# A minibinder against a plant alpha/beta hydrolase domain

The binder covers a largely hydrophobic surface on an alpha/beta hydrolase fold-3 domain-containing protein from Pentapetalae. The site takes in a helix near the target's N-terminus, neighboring loops and short helical stretches, with polar and charged residues around it. The binder has 88 residues and three helices.

Target sequence: MVKMVACDLSVLEFWVSLYATMTPTTKEVDFEILPFIRVYKDGSVERLEGSPFAPPTPDQDPETGVSSKDITISENPSVSARLYLPKLTDHTQNQKLPILVYFHGGGFCIESAFGSIYHRYLNNLVSQVHVLAISVEYRLAPEHFLPAAYEDSWAALQWVASQSAGNDKEPWLINNGDFGRIFIGGDSAGANIVHNMAMRAGVESLPCGVKILGAYLVHPYFFSSKAYGSESKEGHEKSLPHVVWDFLYPSATGSVDNPMLNPEGPGAPSLTGIGCDRMLVCVAGKDELIKERGVWYFEIMRKSGWKGEIELFEVEEESHIFHIFNIESENAKAMVKRLASFIFK

Starting binder: MKFPSSEALKEMKEEGEEFKKEGKKLLKKLKEVEDSDDDDDESEEEREEILEEIRELQKSFLKRMKAIMKKHDLPEGQLPFYLFYVAF

The predicted pose of the binder on its target:
């Protein structure tokens, strides 16, 4: 069973036992990572966590005034997104908006850009920050192991960049988007995607000369075979981030030390090559899952010699992904405000 | 989906913290019995008593979580969704 980073192994086993009693099954299980997912021996997959589908609101969300719609980026492989456009006023109608390409969390194996929790979060975020947002629906493990999600995420960035020129383009993007102010953002697994896309952007051009200006990483999913900070050395290889990674990317050279998860791992490209100008890393002080790795990522980037600017924002009394679950809290509001100041610096 | 208020989430988080605290005590006791290398009937009885206490704590916690959900008009089927937030 899986141990959480910075958690006592016995505490994780206690929670896993509880989840098992709540999710009984008579089917023969091949593999499971509670509380996330079961894979049955007949090949079927059951996701135990994740929010249900929420339809887009093309005629404005009644609470926020934000419009949203679904688009297809690619059909083979299947890559899609939900676009979010804030309410435009007479004064803002002729102004181009920064573009935020967002990658949802869920350990690369659960959740969706179309899930109700991310839909609610992005309606709220877009209404307050005034960006044009694209929430990417990338392929999930185990139907599509890594690197599928990374390939889909890059394809989404290429698609967004290509919208800056030519005919037959997505009207919300060409009419309202400022392709000189593109940001990428994400939480948990999505923040891991953000790092890897920024790394790729440093060695591979996006269409139409488009550049990534900034990267927003919340509770980022990184790990290493070597414990950091308060992480337990005992049972480190049995921790949730480790077990999940081995499930997500069975072909990964070096397991959790693969550069896609460990930016200091063997064969990792130099961090000085990251292809954006600014980064904001957010962590929650009581995040018992991966808080240490957000701080670790900030420190390795700060020391790397990368010429960009990196900032760390810590909310001391909150837990993993609090800002998405509890959008009405003062701490979640502060996080949205911090993102606004980052984007509009 | 029906989203809980900040107050509901706070109540759930407080119950989760108490559950973790009491659970740690019981798991520590269980580890001490298992680390002793004794195989006699007395050690097995002690182990089974601790396991029963764990099961009762889990049952009580779920009952209290469901009570909070009922108080705030939240669907019982959404309980697993909030347990992740409470746990981590």
């Amino acid at each position: 069973m899986v141990k959480m980073v910075a958690c006592d192994l016995s505490v994780l086993e206690f929670w896993v036992s509880l989840y098992a009693t709540m999710t009984p099954t008579t089917k023969e299980v091949d593999f499971e990572i509670l509380p996330f997912i079961r894979v049955y021996k007949d090949g079927s997959v059951e996701r135990l966590e994740g929010s249900p589908f929420a339809p887009p609101t093309p005629d404005q969300d009644p609470e926020t005034g934000v419009s949203s719609k679904d688009i297809t980026i690619s059909e083979n492989p299947s890559v899609s997104a939900r676009l979010y456009l804030p309410k435009l006023t007479d004064h803002t109608q002729n102004q181009k908006l920064p573009i935020l390409v967002y990658f949802h969390g869920g350990g690369f194996c659960i959740e969706s850009a179309f899930g109700s929790i991310y839909h609610r979060y992005l309606n709220n975020l877009v209404s307050q920050v005034h960006v044009l947002a694209i929430s990417v629906e990338y392929r999930l493990a185990p139907e599509h192991f890594l690197p599928a999600a990374y390939e889909d995420s890059w394809a989404a960035l290429q698609w967004v960049a290509s919208q800056s020129a030519g005919n037959d383009k997505e009207p919300w993007l060409i009419n309202n988007g400022d392709f000189g102010r593109i940001f990428i953002g994400g939480d948990s697994a999505g923040a891991n995607i953000v790092h890897n896309m920024a790394m790729r952007a440093g060695v591979e051009s996006l269409p139409c000369g488009v550049k990534i200006l900034g990267a927003y990483l919340v509770h980022p999913y990184f790990f290493s075979s070597k414990a950091y900070g308060s992480e337990s050395k005992e049972g480190h290889e049995k921790s949730l981030p480790h077990v999940v990674w081995d499930f997500l990317y069975p072909s990964a050279t070096g397991s959790v030390d693969n550069p896609m998860l460990n930016p200091e791992g063997p064969g990792a490209p130099s961090l000085t090559g990251i292809g954006c100008d600014r980064m904001l890393v957010c962590v929650a002080g009581k995040d018992e899952l991966i808080k240490e790795r957000g701080v670790w990522y900030f420190e390795i980037m700060r020391k790397s010699g990368w010429k960009g600017e990196i900032e760390l924002f810590e909310v001391e009394e909150e837990s993993h992904i609090f800002h998405i679950f509890n959008i009405e809290s003062e701490n979640a509001k502060a996080m949205v405000k911090r993102l606004a100041s980052f984007i509009f610096k | 989906m029906k989203f809980p208020s900040s107050e509901a989430l706070k109540e759930m988080k407080e119950e989760g913290e108490e559950f973790k605290k009491e659970g740690k005590k019981l798991l520590k006791k269980l580890k001490e019995v298992e680390d002793s290398d004794d195989d006699d009937d007395e050690s097995e009885e002690e182990r089974e008593e601790i396991l029963e206490e764990i099961r009762e704590l889990q049952k009580s916690f779920l009952k209290r979580m469901k009570a909070i959900m009922k108080k705030h008009d939240l669907p019982e089927g959404q309980l697993p969704f909030y347990l992740f937030y409470v746990a981590f």

Every structure and outcome here comes from computation, not experiment. Each design makes one change to the reference, the best binder so far, and is compared with it.

## Helices 1 and 3 against the target's face

The first change is K24W in binder helix 1, where the lysine rests against target V11. After K24W, the binder is predicted to hold the target about as tightly as the reference does. The tryptophan touches target C7 instead, apparently trading one small contact for another. The starting binder remains the reference.

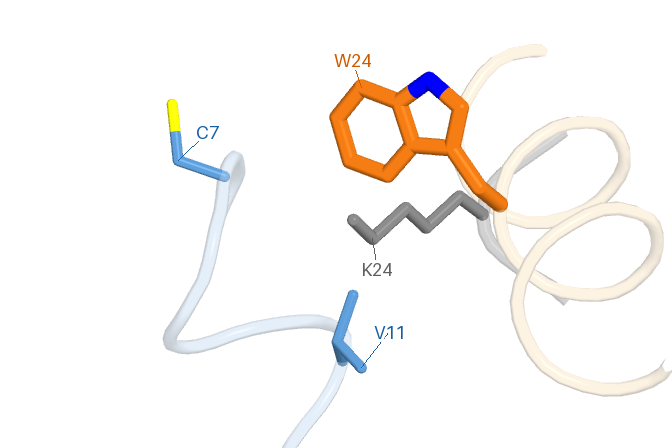
K24W beside target C7 and V11, with the old side chain gray, the new one orange and target residues blue. Each close-up shows one of several predicted models, with close polar atoms joined by dashes; the text counts only contacts that most of the models share.

Next is F84W in helix 3. The phenylalanine contacts target P35, F36, H320 and I321, and its backbone hydrogen-bonds to target Y19. The predicted call: no real effect on binding. Tryptophan keeps F36 and I321 and reaches E49 and F325, but gives up the other contacts. The larger ring seems to fit without adding anything overall, and it is not kept.

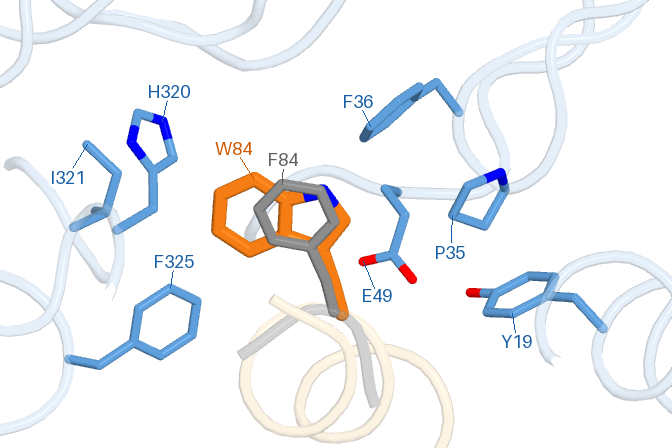
F84W among target Y19, P35, F36, E49, H320, I321 and F325.

A87L enlarges a helix 3 alanine that lies against target W15. Modeling suggests that the binder retains its affinity. Leucine still touches W15, while binder F61 loses that residue and binder L57 loses target F14. The extra bulk may just redistribute the packing, so alanine stays.

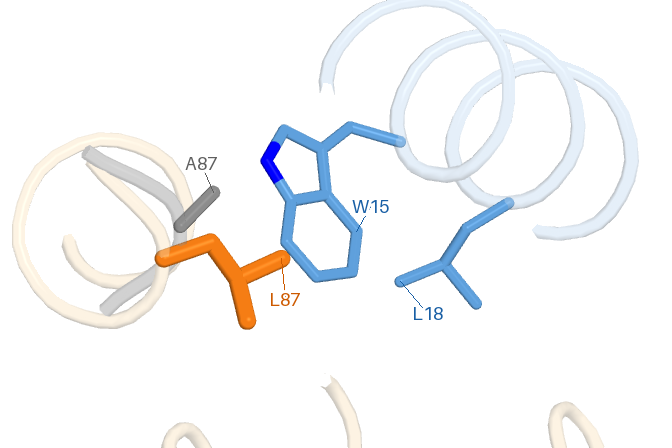
A87L near target W15 and L18.

## Along helix 1

S6L replaces a serine that hydrogen-bonds to target N326. The sequence containing S6L is predicted to bind far more loosely. Leucine lies against target E328 and S329, and although binder Y85 picks up a hydrogen bond to N326, it loses target F322. The likely cost is putting a nonpolar side chain where a polar partner is needed. Serine stays.

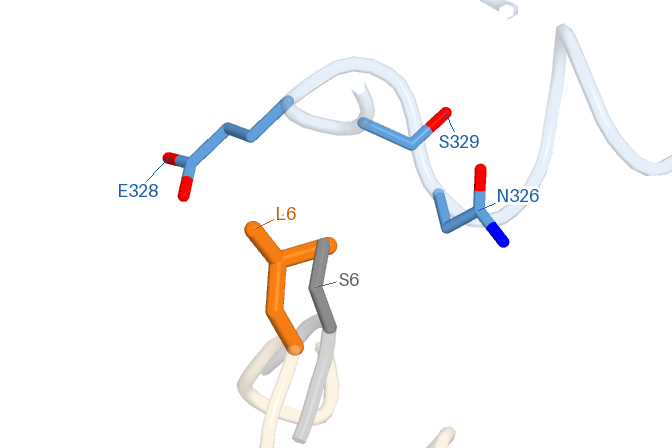
S6L with target N326, E328 and S329.

F19W alters a ring that sits against target F14, W15 and L18. After F19W, the binder is expected to hold the target more tightly than the reference does. Tryptophan meets the same three residues, and its broader ring plausibly covers this hydrophobic patch more fully. Nearby contacts shift too: binder L27 gains target V11 and binder L30 gains target S10, while binder K20 and F61 lose W15 and binder K24 loses V11. This design becomes the reference.

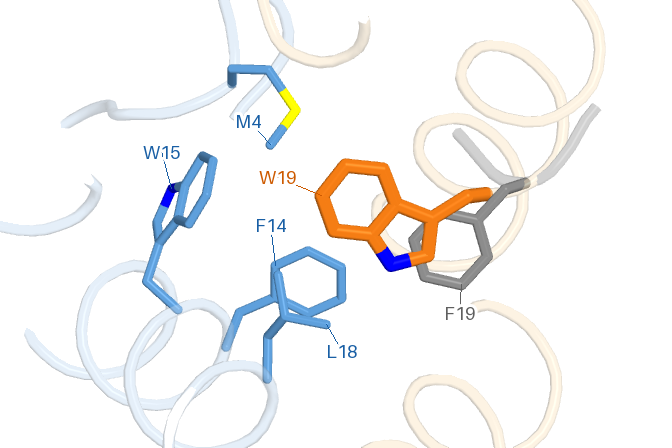
F19W against target F14, W15 and L18.

G16K adds a long, charged side chain at a glycine with no consistent target contact. The predicted call: binding is much reduced. Lysine finds no stable partner either. Binder K13 loses its hydrogen bond to target S319, and the new L27 and L30 contacts disappear. Perhaps helix 1 has too little room here and shifts, though the contacts do not show that directly. Glycine stays.

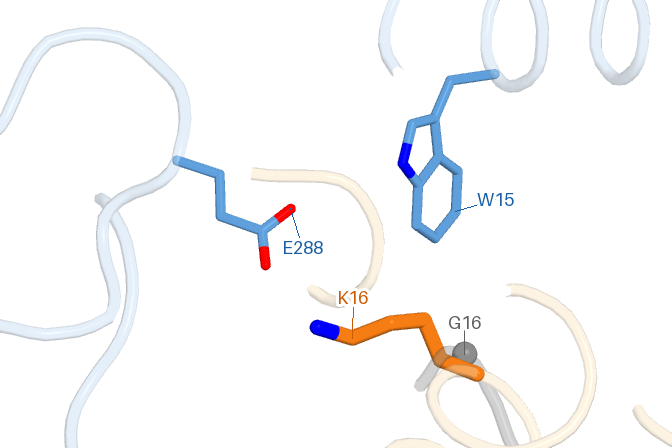
G16K near target W15 and E288.

G23Y replaces another glycine, which only grazes target F14. Modeling suggests that the binder loses affinity. Tyrosine contacts target S10 and F14 and hydrogen-bonds to the S10 backbone, but binder W19 loses target W15 and L18. The new ring probably disturbs packing that is worth more than its own contacts. The change is dropped.

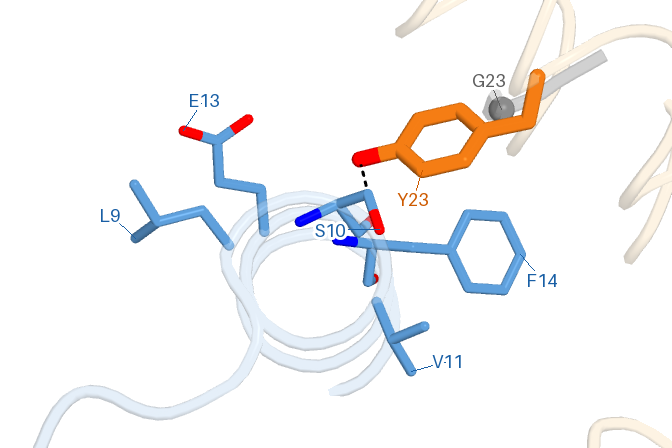
G23Y alongside target S10, V11, E13 and F14.

L27D puts a negative charge in place of a leucine touching target S10, V11 and F14. The sequence containing L27D is predicted to bind about as tightly as the reference. Aspartate keeps only S10, and the salt bridge from binder R47 to target E13 is among the other contacts lost. The contacts do not explain this tolerance, though it suggests this end of the patch contributes little. Leucine is retained.

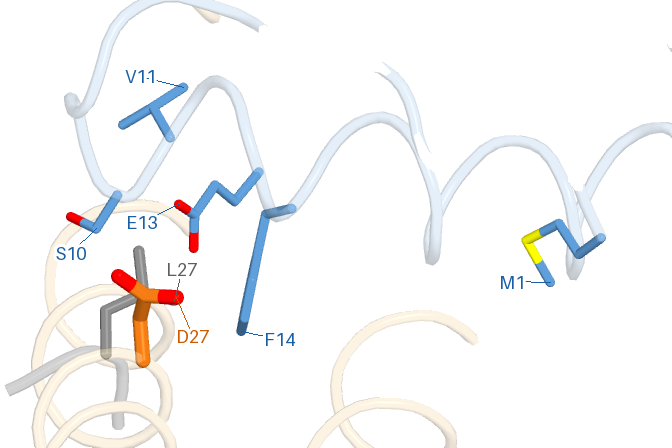
L27D beside target S10, V11, E13 and F14.

## Helix 3, the N-terminal loop and the rim

P80Y replaces a helix 3 proline that leans on target M22. After P80Y, the modeled grip on the target is about the same as the reference's. Tyrosine also touches M22 and gains no other partner, so its additional surface seems to go unused. Proline stays.

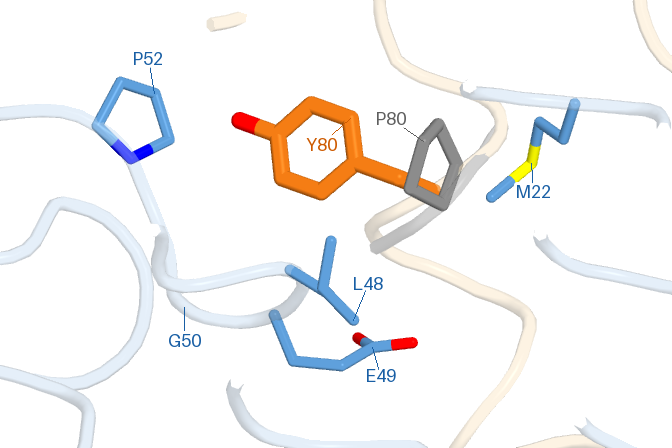
P80Y near target M22, L48, E49, G50 and P52.

F3T changes the binder's N-terminal loop, where phenylalanine nestles against target S116, I117 and R120. The predicted call: binding drops sharply. The binder can no longer be placed on the target with confidence, so there are no reliable new contacts to describe. The ring likely anchors the loop against the isoleucine and the aliphatic part of the arginine, a surface that threonine is too small and polar to cover. Phenylalanine stays.

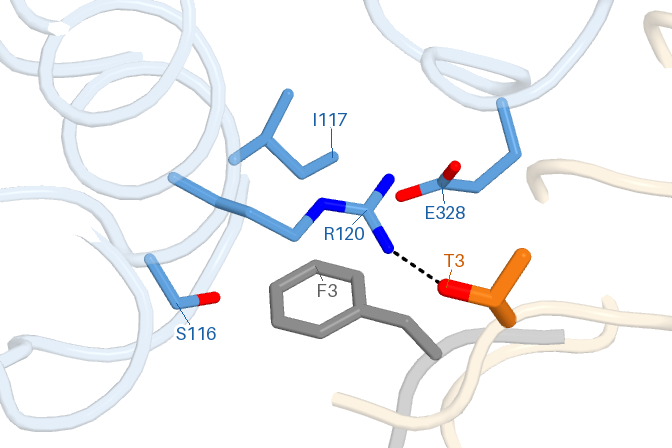
F3T with target S116, I117, R120 and E328.

K31R exchanges one positive residue for another in helix 1, where lysine forms salt bridges with target D8 and E234. Modeling suggests that affinity is unchanged. Arginine only brushes target D8, S10 and V11. The salt bridges may be worth little, as is common for ion pairs exposed to water. The reference keeps its lysine.

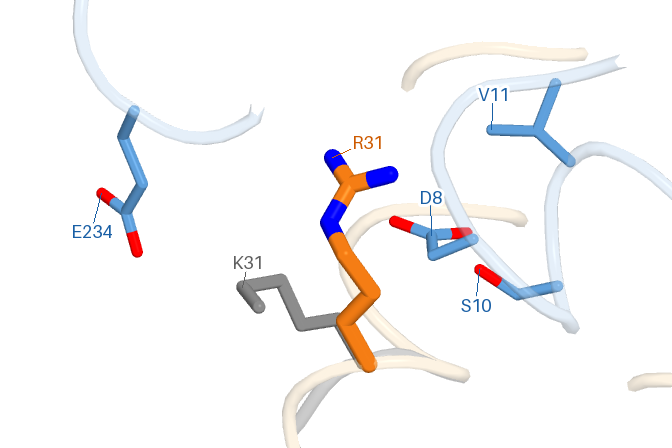
K31R near target D8, S10, V11 and E234.

F84L returns to helix 3. In the current reference, this phenylalanine touches target P35, F36, E49, L289, H320 and I321, with a backbone hydrogen bond to E49. The sequence containing F84L is expected to bind just as tightly. Leucine keeps F36, E49, I321 and the hydrogen bond. All three side chains tried here reach F36 and I321, which suggests that hydrophobic contact with this pair matters more than exact shape. Phenylalanine is retained.

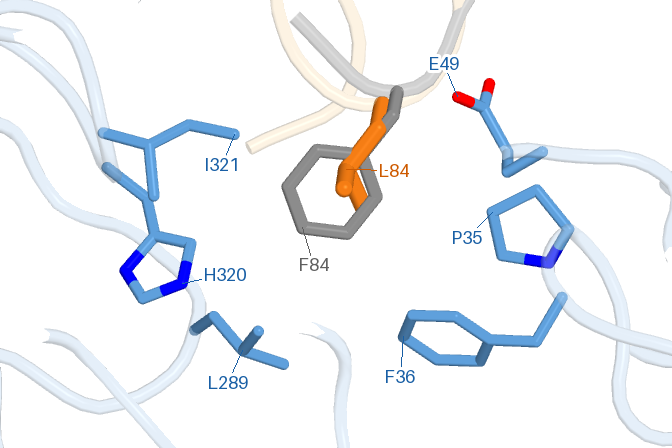
F84L among target P35, F36, E49, L289, H320 and I321.

K24L revisits a helix 1 lysine that now has no lasting target contact. After K24L, the binder is predicted to hold on about as tightly as the reference does. Leucine reaches target V2 and M4. As with tryptophan at this position, touching the target's N-terminal stretch seems to add little, and lysine stays.

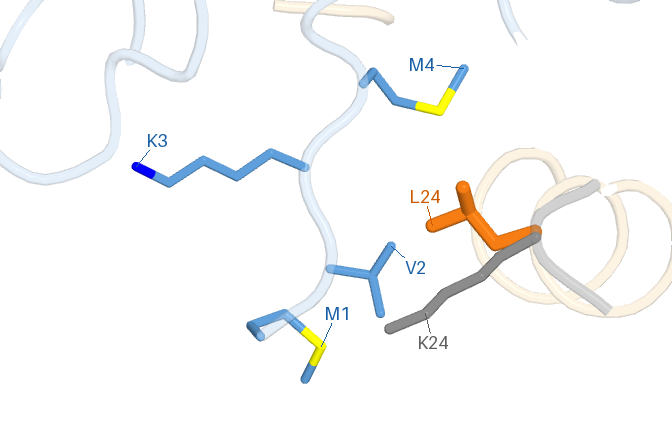
K24L beside target M1, V2, K3 and M4.

L83V shortens a helix 3 side chain that rests on target M22. The predicted call: binding is enhanced. Valine still touches M22. Binder F88 gains a backbone-to-backbone hydrogen bond with target H320, while binder F84 loses its backbone bond to E49. The smaller residue may let the binder's C-terminal end settle into a better position. This design becomes the reference.

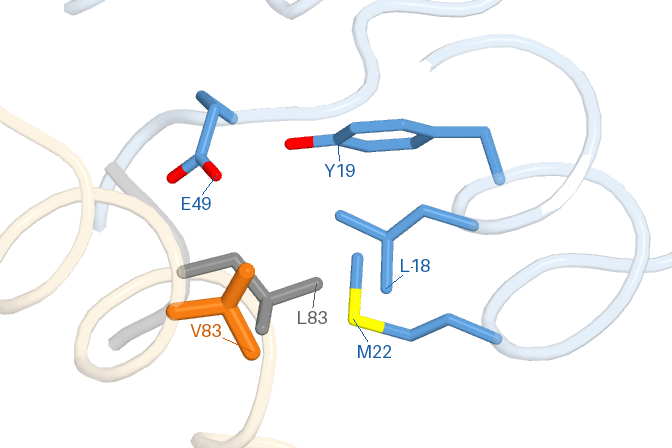
L83V near target L18, Y19, M22 and E49.

S6N swaps the helix 1 serine, still hydrogen-bonded to target N326, for another polar residue. Modeling suggests that the binder keeps its affinity. Asparagine makes a hydrogen bond to the same partner. Set beside the leucine result, this points to polar pairing with N326 as the useful feature. Serine is retained.

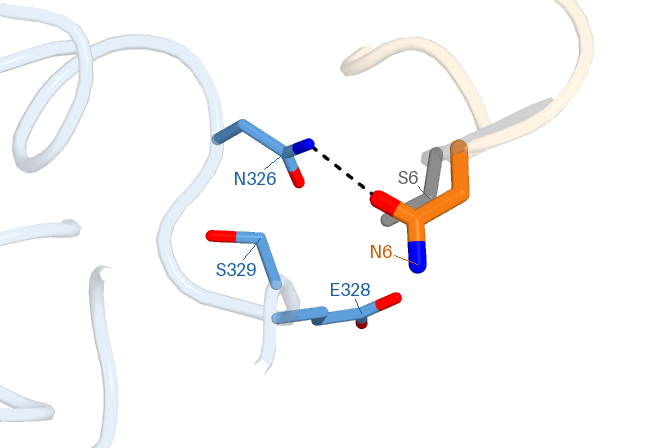
S6N with target N326, E328 and S329.

## The interface as a whole

The best design carries F19W and L83V. It is predicted to bind far better than the starting binder, and its modeled interface is confident.

Final binder: MKFPSSEALKEMKEEGEEWKKEGKKLLKKLKEVEDSDDDDDESEEEREEILEEIRELQKSFLKRMKAIMKKHDLPEGQLPFYVFYVAF

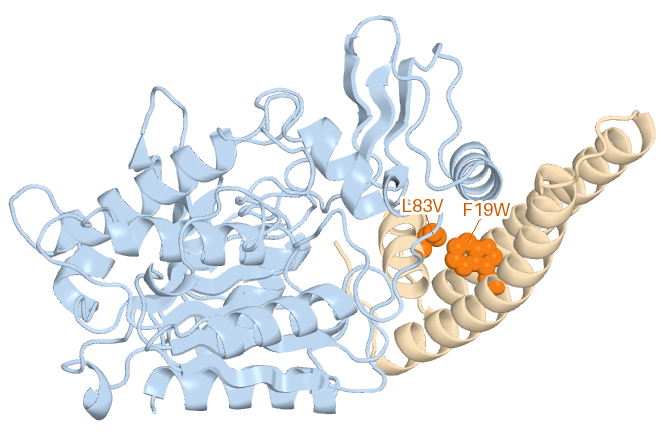
The final complex, with the target pale blue, the binder pale orange and the side chains changed by F19W and L83V as orange spheres.

The predictions favor a large aromatic residue at binder position 19, with tryptophan ahead of phenylalanine on target F14, W15 and L18. They also favor phenylalanine at position 3 against target S116, I117 and R120, a hydrogen-bonding serine or asparagine at position 6 facing target N326, and compact valine at position 83 against target M22. Position 84 accepts hydrophobic residues of several sizes. Binder Q58, L62, F81, Y85 and F88 also make extensive contact, but their importance is untested.

Positions 24, 27, 31, 80 and 87 tolerate the changes tried without predicted gain. The changes to avoid are threonine at 3, leucine at 6, and long or bulky replacements for the glycines, such as lysine at 16 or tyrosine at 23. In these models, a new contact is of little use if it unsettles the packing on the target's central hydrophobic patch.